# Editing an antibody against an archaeal UPF0147 protein

The target is a UPF0147 family protein from a Candidatus Woesearchaeota archaeon: MVGKKQVDQVIEFLSDLKEESGVPKNVKSKIQEIINSLHDRSDISIKINKALTNLEEIADDANMQSYTRTQIWNVISLLEKLAC

The starting antibody Fv, with each chain numbered sequentially, is: VH: QVQLQQPGAELVKPGASVKLSCKASGYTLSGYVMHWVKQRPGHGLEWIGEIDFGEGTVNYNEKIQKKATLTADKSSSTAFMQLSSLTSEDSAVYYCARSRLYSYGYVWGAGTTVTVSS VL: DILLTQSPAILSVSPGERVSFSCRASQSVFFFLHWYQQRTNGSPRLLIKYGTGLHSGIPSRFSGSGSGTDFTLSINSVESEDIANYYCQQGSLDRTTFGSGTKLEIK

A model of the two together, with the target as the first chain:
């Protein structure tokens, strides 16, 4: 249903998000790793589940601003729909 | 730093065609899309279509009568919209706007005012 | 296509008042909803991206909220320079759509 186009939208969004003012260096690096995993040539379901694992790890990061945390959970919610 | 240049005005006769240009300066990268938006006097914004600078793929608004043909010249970083079979309903300001693939409207041109005069 | 319904069509407020603009989508656009300001004789200007993100250079009196189908743009203390039309726009699917717009007038 929702697939490659939605993954591309997530990649574009995450690319914008990591450049937001006040994003900690460790969070920016983790977002880049998630972007890289979504570009991977692996099966789409494998890419999504790997991205979800990494996103859930950074969603608990205490250094994250409220806006960034909210947007991370928005991405998690969207990717969970794709994984089903 | 990124700028979109559009001619200010075009006066055309009913039934004629006009080709509008939008020249991008600054960055010209794959992954960018040029949108075209119509605004009649006293009306809102109506999306006409988009062209991908990298792939050249074009998508049009299927809900309106097709009047536009979108093209691009990557070497000059210029997007074009040709409007055909013009009527008074086509008198409007036409904006170009550049975005990344799926996020919209970071940079807008000043618009070209097209007047279709009988 | 995804229909974006903006209400009201016209807002008339006094300087310093809080004002809110509504945008309702006919189906979920997740968080892919953006807000633009257009002053008389001007080009549209991006205010809020992705529902809640304040765009670079936009005054902090502007804010956005919502996700899914219901979105709100707010100005917490209206200034005379805010006289403009305000549009929501979505790009979550294959094609872009704009809301009908809300005109802000200052008394």
């Amino acid at each position: 249903m929702v697939g490659k186009k939605q993954v591309d939208q997530v990649i574009e969004f995450l690319s914008d998000l990591k450049e937001e003012s006040g994003v900690p260096k460790n969070v920016k690096s983790k977002i880049q790793e998630i972007i890289n995993s979504l570009h991977d040539r692996s099966d789409i379901s494998i890419k999504i589940n790997k991205a979800l694992t990494n996103l859930e790890e950074i969603a608990d990061d205490a250094n994250m601003q409220s806006y960034t945390r909210t947007q991370i959970w928005n991405v998690i919610s969207l990717l969970e729909k794709l994984a089903c | 730093q990124v700028q979109l240049q559009q001619p200010g005005a075009e006066l055309v006769k009913p039934g004629a065609s006009v080709k509008l240009s939008c020249k991008a300066s600054g960055y010209t990268l794959s992954g960018y899309v040029m949108h075209w938006v119509k605004q009649r006097p006293g009306h809102g914004l109506e999306w006409i279509g988009e062209i991908d600078f990298g792939e050249g793929t074009v998508n049009y608004n299927e809900k309106i009568q097709k009047k536009a043909t979108l093209t691009a010249d990557k070497s000059s970083s210029t997007a074009f919209m040709q409007l055909s079979s013009l009527t008074s309903e086509d008198s409007a300001v036409y904006y170009c706007a550049r975005s990344r693939l799926y996020s919209y409207g970071y940079v807008w041109g000043a618009g070209t005012t097209v007047t279709v005069s009988s | 296509d995804i229909l974006l319904t903006q209400s009201p069509a016209i807002l008339s407020v006094s300087p310093g008042e809080r004002v809110s603009f509504s945008c309702r989508a006919s189906q979920s656009v997740f968080f892919f909803l953006h807000w633009y300001q257009q002053r008389t004789n001007g080009s549209p200007r991006l205010l809020i991206k992705y529902g809640t993100g304040l765009h670079s250079g936009i005054p902090s009196r502007f804010s956005g909220s919502g996700s899914g189908t219901d979105f709100t743009l707010s100005i917490n203390s209206v200034e005379s320079e805010d006289i403009a039309n305000y549009y929501c726009q979505q790009g979550s699917l294959d094609r872009t759509t704009f809301g009908s717009g809300t005109k802000l007038e200052i008394k």

All structures and outcomes here are model predictions, and none has been tested experimentally.

## The CDR-H3 and CDR-L2 loops

Heavy-chain Leu101, in CDR-H3, makes a backbone hydrogen bond to the target's Glu12. Does L101V improve complementarity at the interface? No, predicted binding is about the same, and the starting design remains the baseline. Val101 keeps the bond, which probably explains why the shorter side chain matters so little.

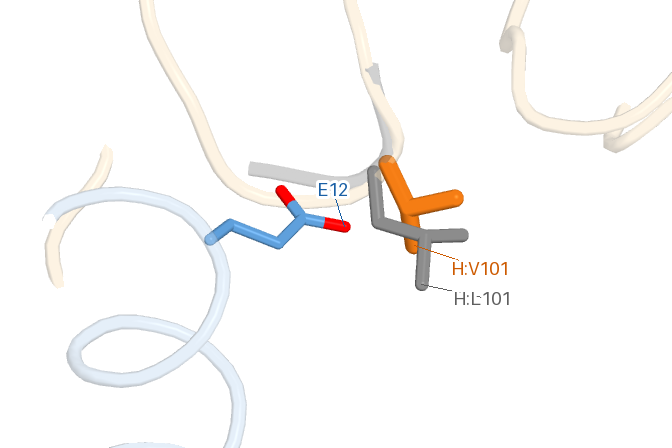
Heavy-chain L101V beside the target's Glu12, with the old side chain in gray, the new one in orange and target residues in blue. Only one of the repeated predictions is pictured each time, with dashes for its possible hydrogen bonds; the text goes by what most predictions agree on, which may be fewer bonds.

Light-chain Tyr50, in CDR-L2, rests against the target's Phe13 and has a backbone hydrogen bond with its Gln71. True or false: Y50M strengthens predicted binding? False; it gets much weaker. The model can no longer place the antibody reliably. Flexible methionine may be a poor substitute for a flat ring that braces against Phe13.

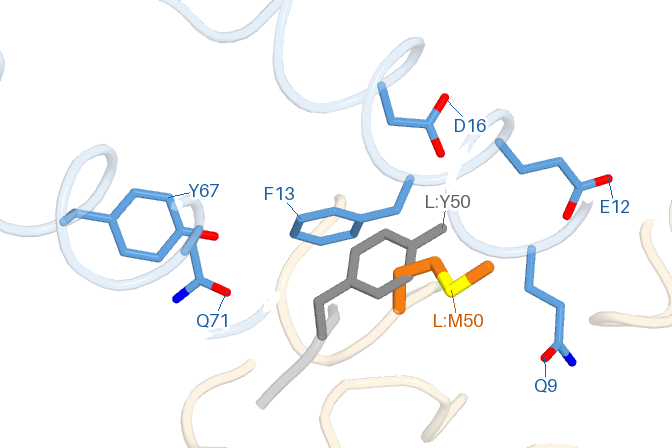
Light-chain Y50M among the target's Phe13, Asp16, Tyr67 and Gln71.

Heavy-chain Arg100 touches the target's Glu12 and forms a salt bridge with its Asp16, while light-chain Asp94, in CDR-L3, only grazes its Lys5. Which direction does predicted binding move with heavy-chain R100Y and light-chain Y50L/D94N, which also replaces the ring against Phe13? Sharply downward. No dependable complex emerges. Losing either the positive charge or the Tyr50 ring could be responsible, but this design cannot separate the edits.

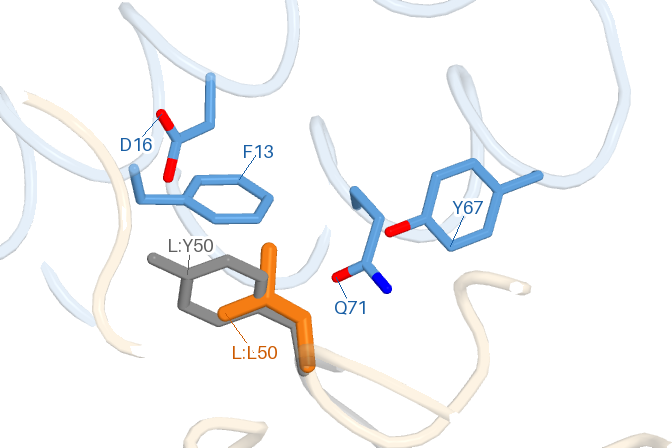
Light-chain Y50L, laid onto the baseline's pose, near the target's Phe13, Asp16, Tyr67 and Gln71.

Light-chain Gly53, in CDR-L2, just brushes the target's Tyr67. Does G53E improve the fit? No, predicted binding worsens greatly, and the binding arrangement becomes uncertain. Glutamate adds bulk and negative charge near the target's Glu20, and the loop may also need glycine's backbone freedom. A residue with little contact can still be hard to replace.

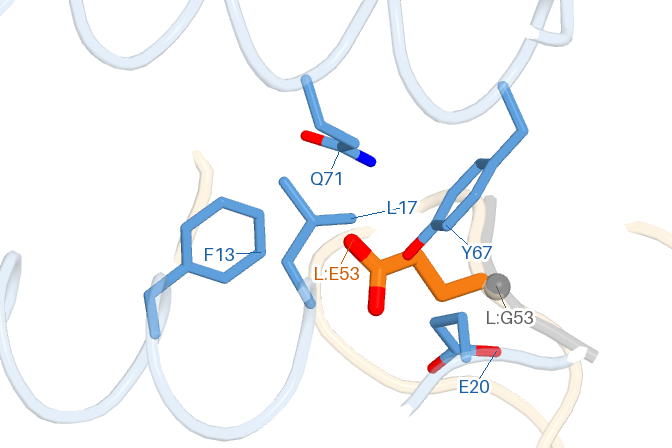
Light-chain G53E, laid onto the baseline's pose, near the target's Phe13, Leu17, Glu20, Tyr67 and Gln71.

## Contacts along the target's helices

Heavy-chain Leu101 and Ser103 both hydrogen-bond to the target's Glu12, and light-chain Ser92, in CDR-L3, has a backbone bond to its Gln9. True or false: heavy-chain L101F/S103I with light-chain S92T strengthens predicted binding? False; it gets far weaker. The model finds no convincing placement. Isoleucine lacks the hydroxyl that suits serine to a carboxylate, a plausible cost, though the added bulk at all three positions may matter too.

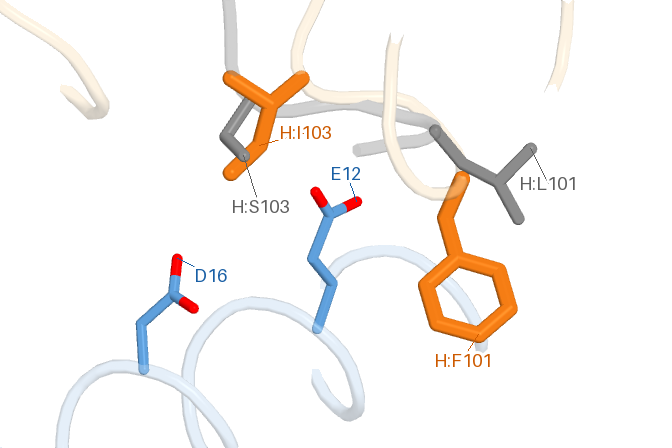
Heavy-chain L101F/S103I near the target's Glu12 and Asp16.

Light-chain Phe32, in CDR-L1, lies against the target's Gln9 and Leu78, Tyr50 meets its Phe13, and Leu93 lightly touches its Gln6 and Gln9. Which way does predicted binding move with light-chain F32I/Y50L/L93S? Steeply downward, again without a trustworthy structure. Two aromatic rings disappear together, and branched aliphatic side chains probably cannot cover the same surface, although no single edit can be blamed.

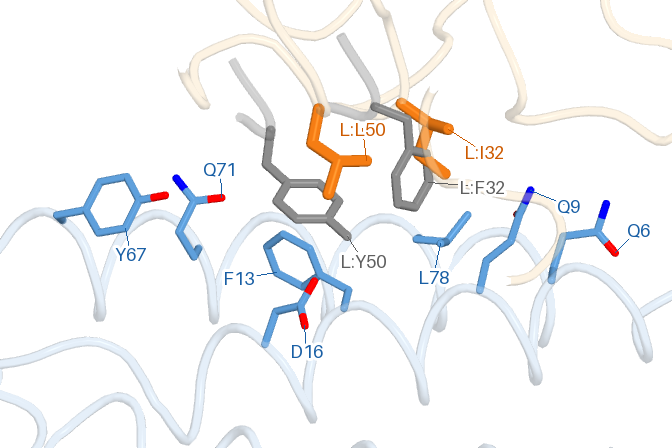
Light-chain F32I/Y50L near the target's Gln9, Phe13, Gln71 and Leu78.

Heavy-chain Tyr102 spans the target's Lys5, Asp8 and Gln9, with a backbone bond to its Glu12. Does heavy-chain Y102N improve complementarity when joined by light-chain Y50M/S92Q, at the positions facing target Phe13 and Gln9? No, predicted binding worsens. Asn102 touches only the target's Gln9 and Glu12, Met50 still reaches Phe13 but loses the Gln71 bond, and Gln92 merely skims Gln6 and Gln9. Light-chain Phe31 also shifts from target Phe13 toward Leu78. The combined loss of packing and hydrogen bonds likely explains the decline.

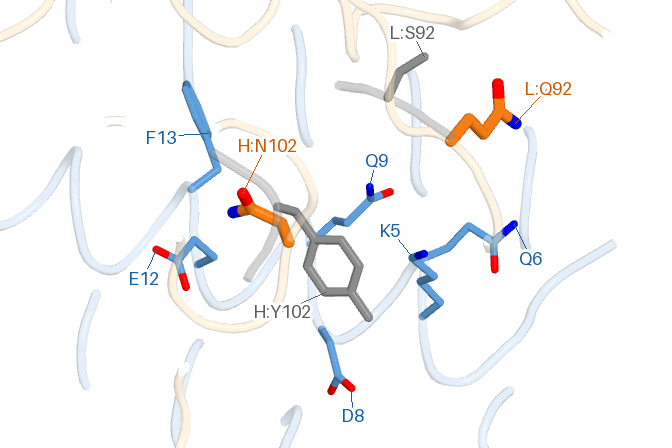
Heavy-chain Y102N and light-chain S92Q near the target's Lys5, Gln6, Asp8, Gln9 and Glu12.

Heavy-chain Tyr106 hydrogen-bonds to the target's Asp16. Light-chain Phe31 contacts the target's Phe13, Asn74 and Val75, while Thr52 touches its Tyr67 and hydrogen-bonds to its Gln71. True or false: heavy-chain Y106D with light-chain F31H/T52S strengthens predicted binding? False; it gets weaker, and the modelled contacts are too uncertain to read. Aspartate may repel the target's Asp16, and the more polar histidine may suit a partly hydrophobic patch poorly.

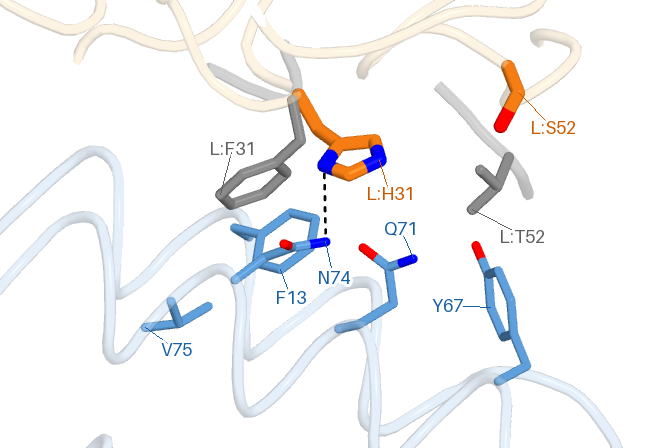
Light-chain F31H/T52S near the target's Phe13, Tyr67, Gln71, Asn74 and Val75.

## The light chain around target Tyr67, Asn74 and Leu78

Consider light-chain Thr52 alone, with its contact to the target's Tyr67 and its hydrogen bond to Gln71. Which direction does predicted binding move with T52M? Upward, and this design becomes the baseline. Met52 gives up the hydrogen bond but lies along the target's Tyr67, Thr70 and Gln71. The wider reach of its nonpolar side chain appears to be worth more than the polar bond.

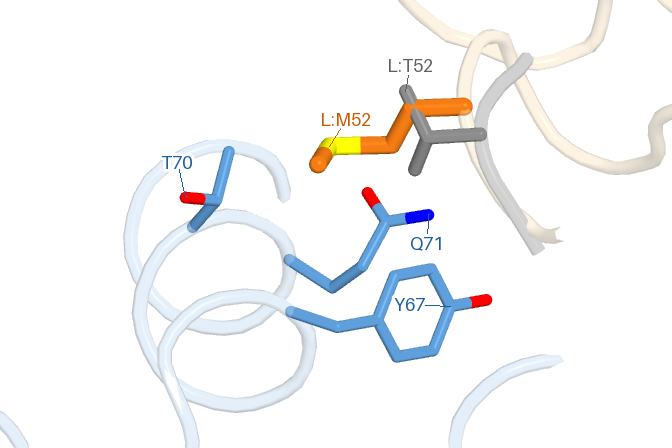
Light-chain T52M against the target's Tyr67, Thr70 and Gln71.

Light-chain Phe31 now touches the target's Phe13, Asn74, Val75 and Leu78. Light-chain Ser92 and heavy-chain Leu101 offer backbone bonds to target Gln9 and Glu12, respectively. Does heavy-chain L101V with light-chain F31P/S92F improve complementarity? Yes, predicted binding improves, and all three edits join the baseline.

Phe92 nestles among the target's Gln6, Gln9, Val10, Leu78 and Leu82, with a backbone bond to Gln6. Pro31 keeps the old contacts except Leu78, Val101 rests against target Glu12, and light-chain Phe32 gains target Val10 and Phe13. The gain comes despite losing the salt bridges from heavy-chain Arg100 to target Asp16 and from light-chain Lys49 to target Glu20. Filling a hydrophobic patch with Phe92 is an attractive explanation, especially as L101V did little alone, but proline may also help by stiffening CDR-L1.

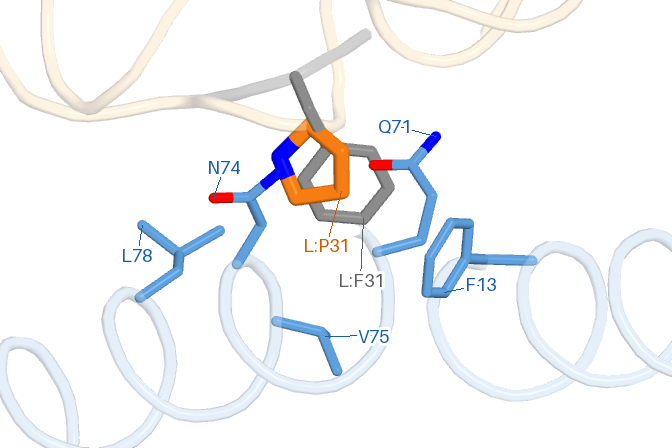
Light-chain F31P near the target's Phe13, Gln71, Asn74, Val75 and Leu78.

In this baseline, heavy-chain Ser103 touches the target's Gln9, light-chain Phe30 touches its Asn74, and light-chain Met52 covers its Tyr67, Thr70 and Gln71. True or false: heavy-chain S103Y with light-chain F30Y/M52N strengthens predicted binding? False; it falls a long way. Tyr103 still meets Gln9, Tyr30 moves to Gln71, and Asn52 makes only a hydrogen bond to Tyr67. Light-chain Tyr50 loses its bond to target Gln71. A new salt bridge from heavy-chain Glu50 to target Lys5 does not compensate. Giving up methionine's packing probably contributes, though the larger rings may too.

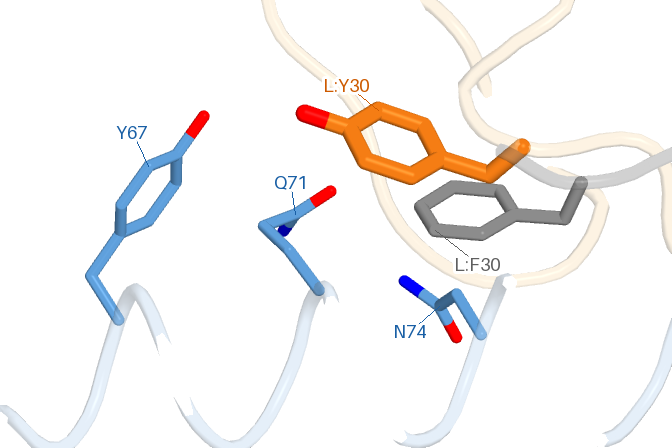
Light-chain F30Y near the target's Tyr67, Gln71 and Asn74.

Heavy-chain Glu55, in CDR-H2, forms a salt bridge with the target's Lys4, and light-chain Phe30 still leans on its Asn74. Where does predicted binding go with heavy-chain E55D and light-chain F30G? Upward, and both edits carry into the baseline. Asp55 has no lasting target contact, and Gly30 only brushes Asn74 and Leu78. However, light-chain framework residue Ser67 now touches and hydrogen-bonds to target Asn74, and light-chain Lys49 regains its salt bridge with target Glu20. Removing the ring may let the light chain settle closer, though neither edit is tested alone.

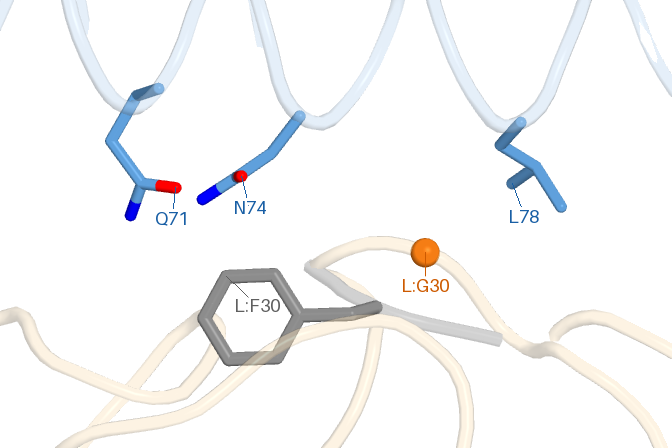
Light-chain F30G near the target's Gln71, Asn74 and Leu78.

## The loops around target Lys5 and Gln9

Heavy-chain Tyr102 now lies against the target's Lys5 and Gln9, while Ser103 touches its Gln9 and hydrogen-bonds to its Glu12. Light-chain Gly91 makes backbone bonds to target Lys5 and Gln9. Does heavy-chain Y102A/S103I with light-chain G91N improve the fit? No, predicted binding worsens greatly. Ala102 hardly reaches Gln9, Ile103 only grazes Glu12, and Asn91 keeps the Gln9 bond but loses Lys5. Light-chain Phe92 also slips off target Val10, suggesting that the disturbance spreads.

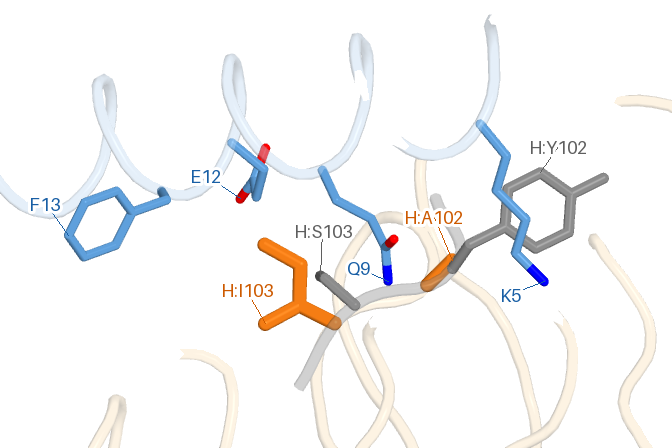
Heavy-chain Y102A/S103I near the target's Lys5, Gln9, Glu12 and Phe13.

Now leave heavy-chain Ser103 in place and change only the other two residues, both facing target Lys5 and Gln9. True or false: heavy-chain Y102A with light-chain G91N strengthens predicted binding? False; it is weaker than the baseline, though less severely than before. Ala102 touches the target's Asp8 and Gln9, but neither edited residue holds Lys5, and light-chain Phe92 again loses target Val10. The two designs differ only by S103I, so the comparison suggests that serine's small, polar side chain matters beside Glu12.

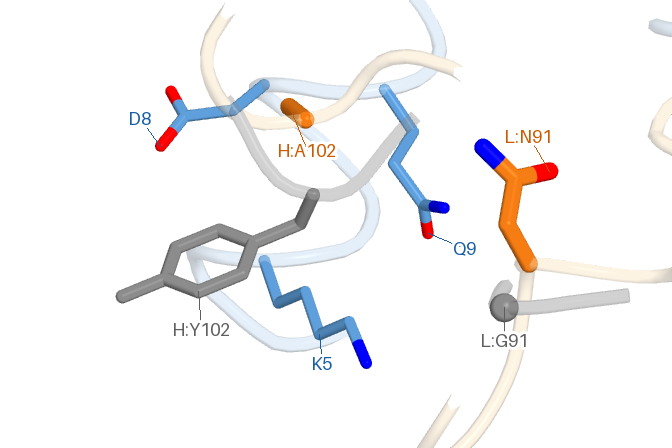
Heavy-chain Y102A and light-chain G91N near the target's Lys5, Asp8 and Gln9.

Heavy-chain Val33, in CDR-H1, makes no consistent contact with the target. Which direction does predicted binding move with V33Y? Downward, so the baseline stands. Tyr33 finds no stable contact either, and the salt bridge between light-chain Lys49 and target Glu20 disappears. The local contacts do not explain this result.

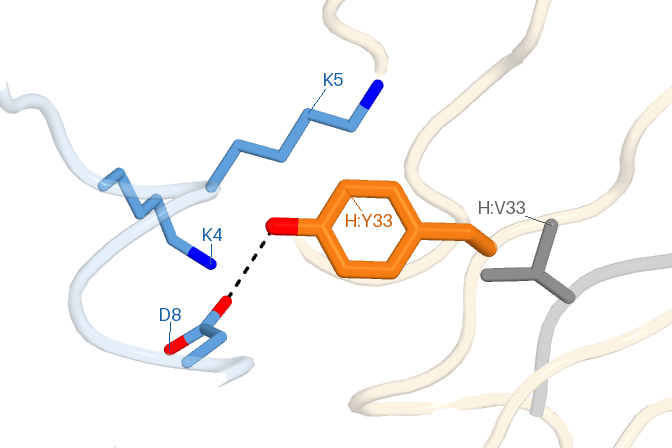
Heavy-chain V33Y near the target's Lys4, Lys5 and Asp8.

## The interface as a whole

The best design carries heavy-chain L101V/E55D and light-chain F30G/F31P/T52M/S92F. It is predicted to bind far better than the start, with a confidently modelled interface.

Its sequence is: VH: QVQLQQPGAELVKPGASVKLSCKASGYTLSGYVMHWVKQRPGHGLEWIGEIDFGDGTVNYNEKIQKKATLTADKSSSTAFMQLSSLTSEDSAVYYCARSRVYSYGYVWGAGTTVTVSS VL: DILLTQSPAILSVSPGERVSFSCRASQSVGPFLHWYQQRTNGSPRLLIKYGMGLHSGIPSRFSGSGSGTDFTLSINSVESEDIANYYCQQGFLDRTTFGSGTKLEIK

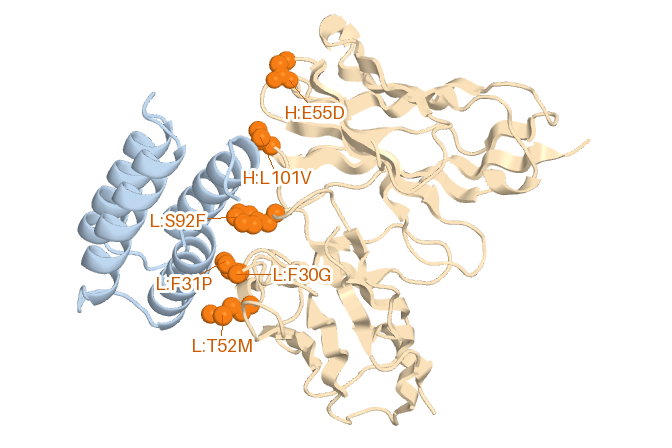
The final complex, with the target in pale blue, the antibody in pale orange and side chains that differ from the start as orange spheres.

The predictions favor a light chain that covers the target's hydrophobic helical surface. That means aromatic rings at light-chain positions 32, 50 and 92, against target Val10, Phe13, Leu78 and Leu82, and a long nonpolar side chain at 52, along target Tyr67, Thr70 and Gln71. Proline fits at light-chain 31, and glycine at 30 may give light-chain Ser67 access to target Asn74, though both arrive alongside other edits.

Around this core, the models favor heavy-chain Tyr102 and light-chain Gly91 at target Lys5 and Gln9, heavy-chain Ser103 beside target Glu12, and positively charged light-chain Lys49 facing target Asp16 and Glu20. Heavy-chain 101 accepts leucine or valine. The clearest things to avoid are losing the light-chain Tyr50 ring, putting glutamate at light-chain 53, and placing isoleucine at heavy-chain 103 or tyrosine at heavy-chain 33. Giving up a hydrogen bond or salt bridge can be acceptable in these predictions when closer packing comes with it.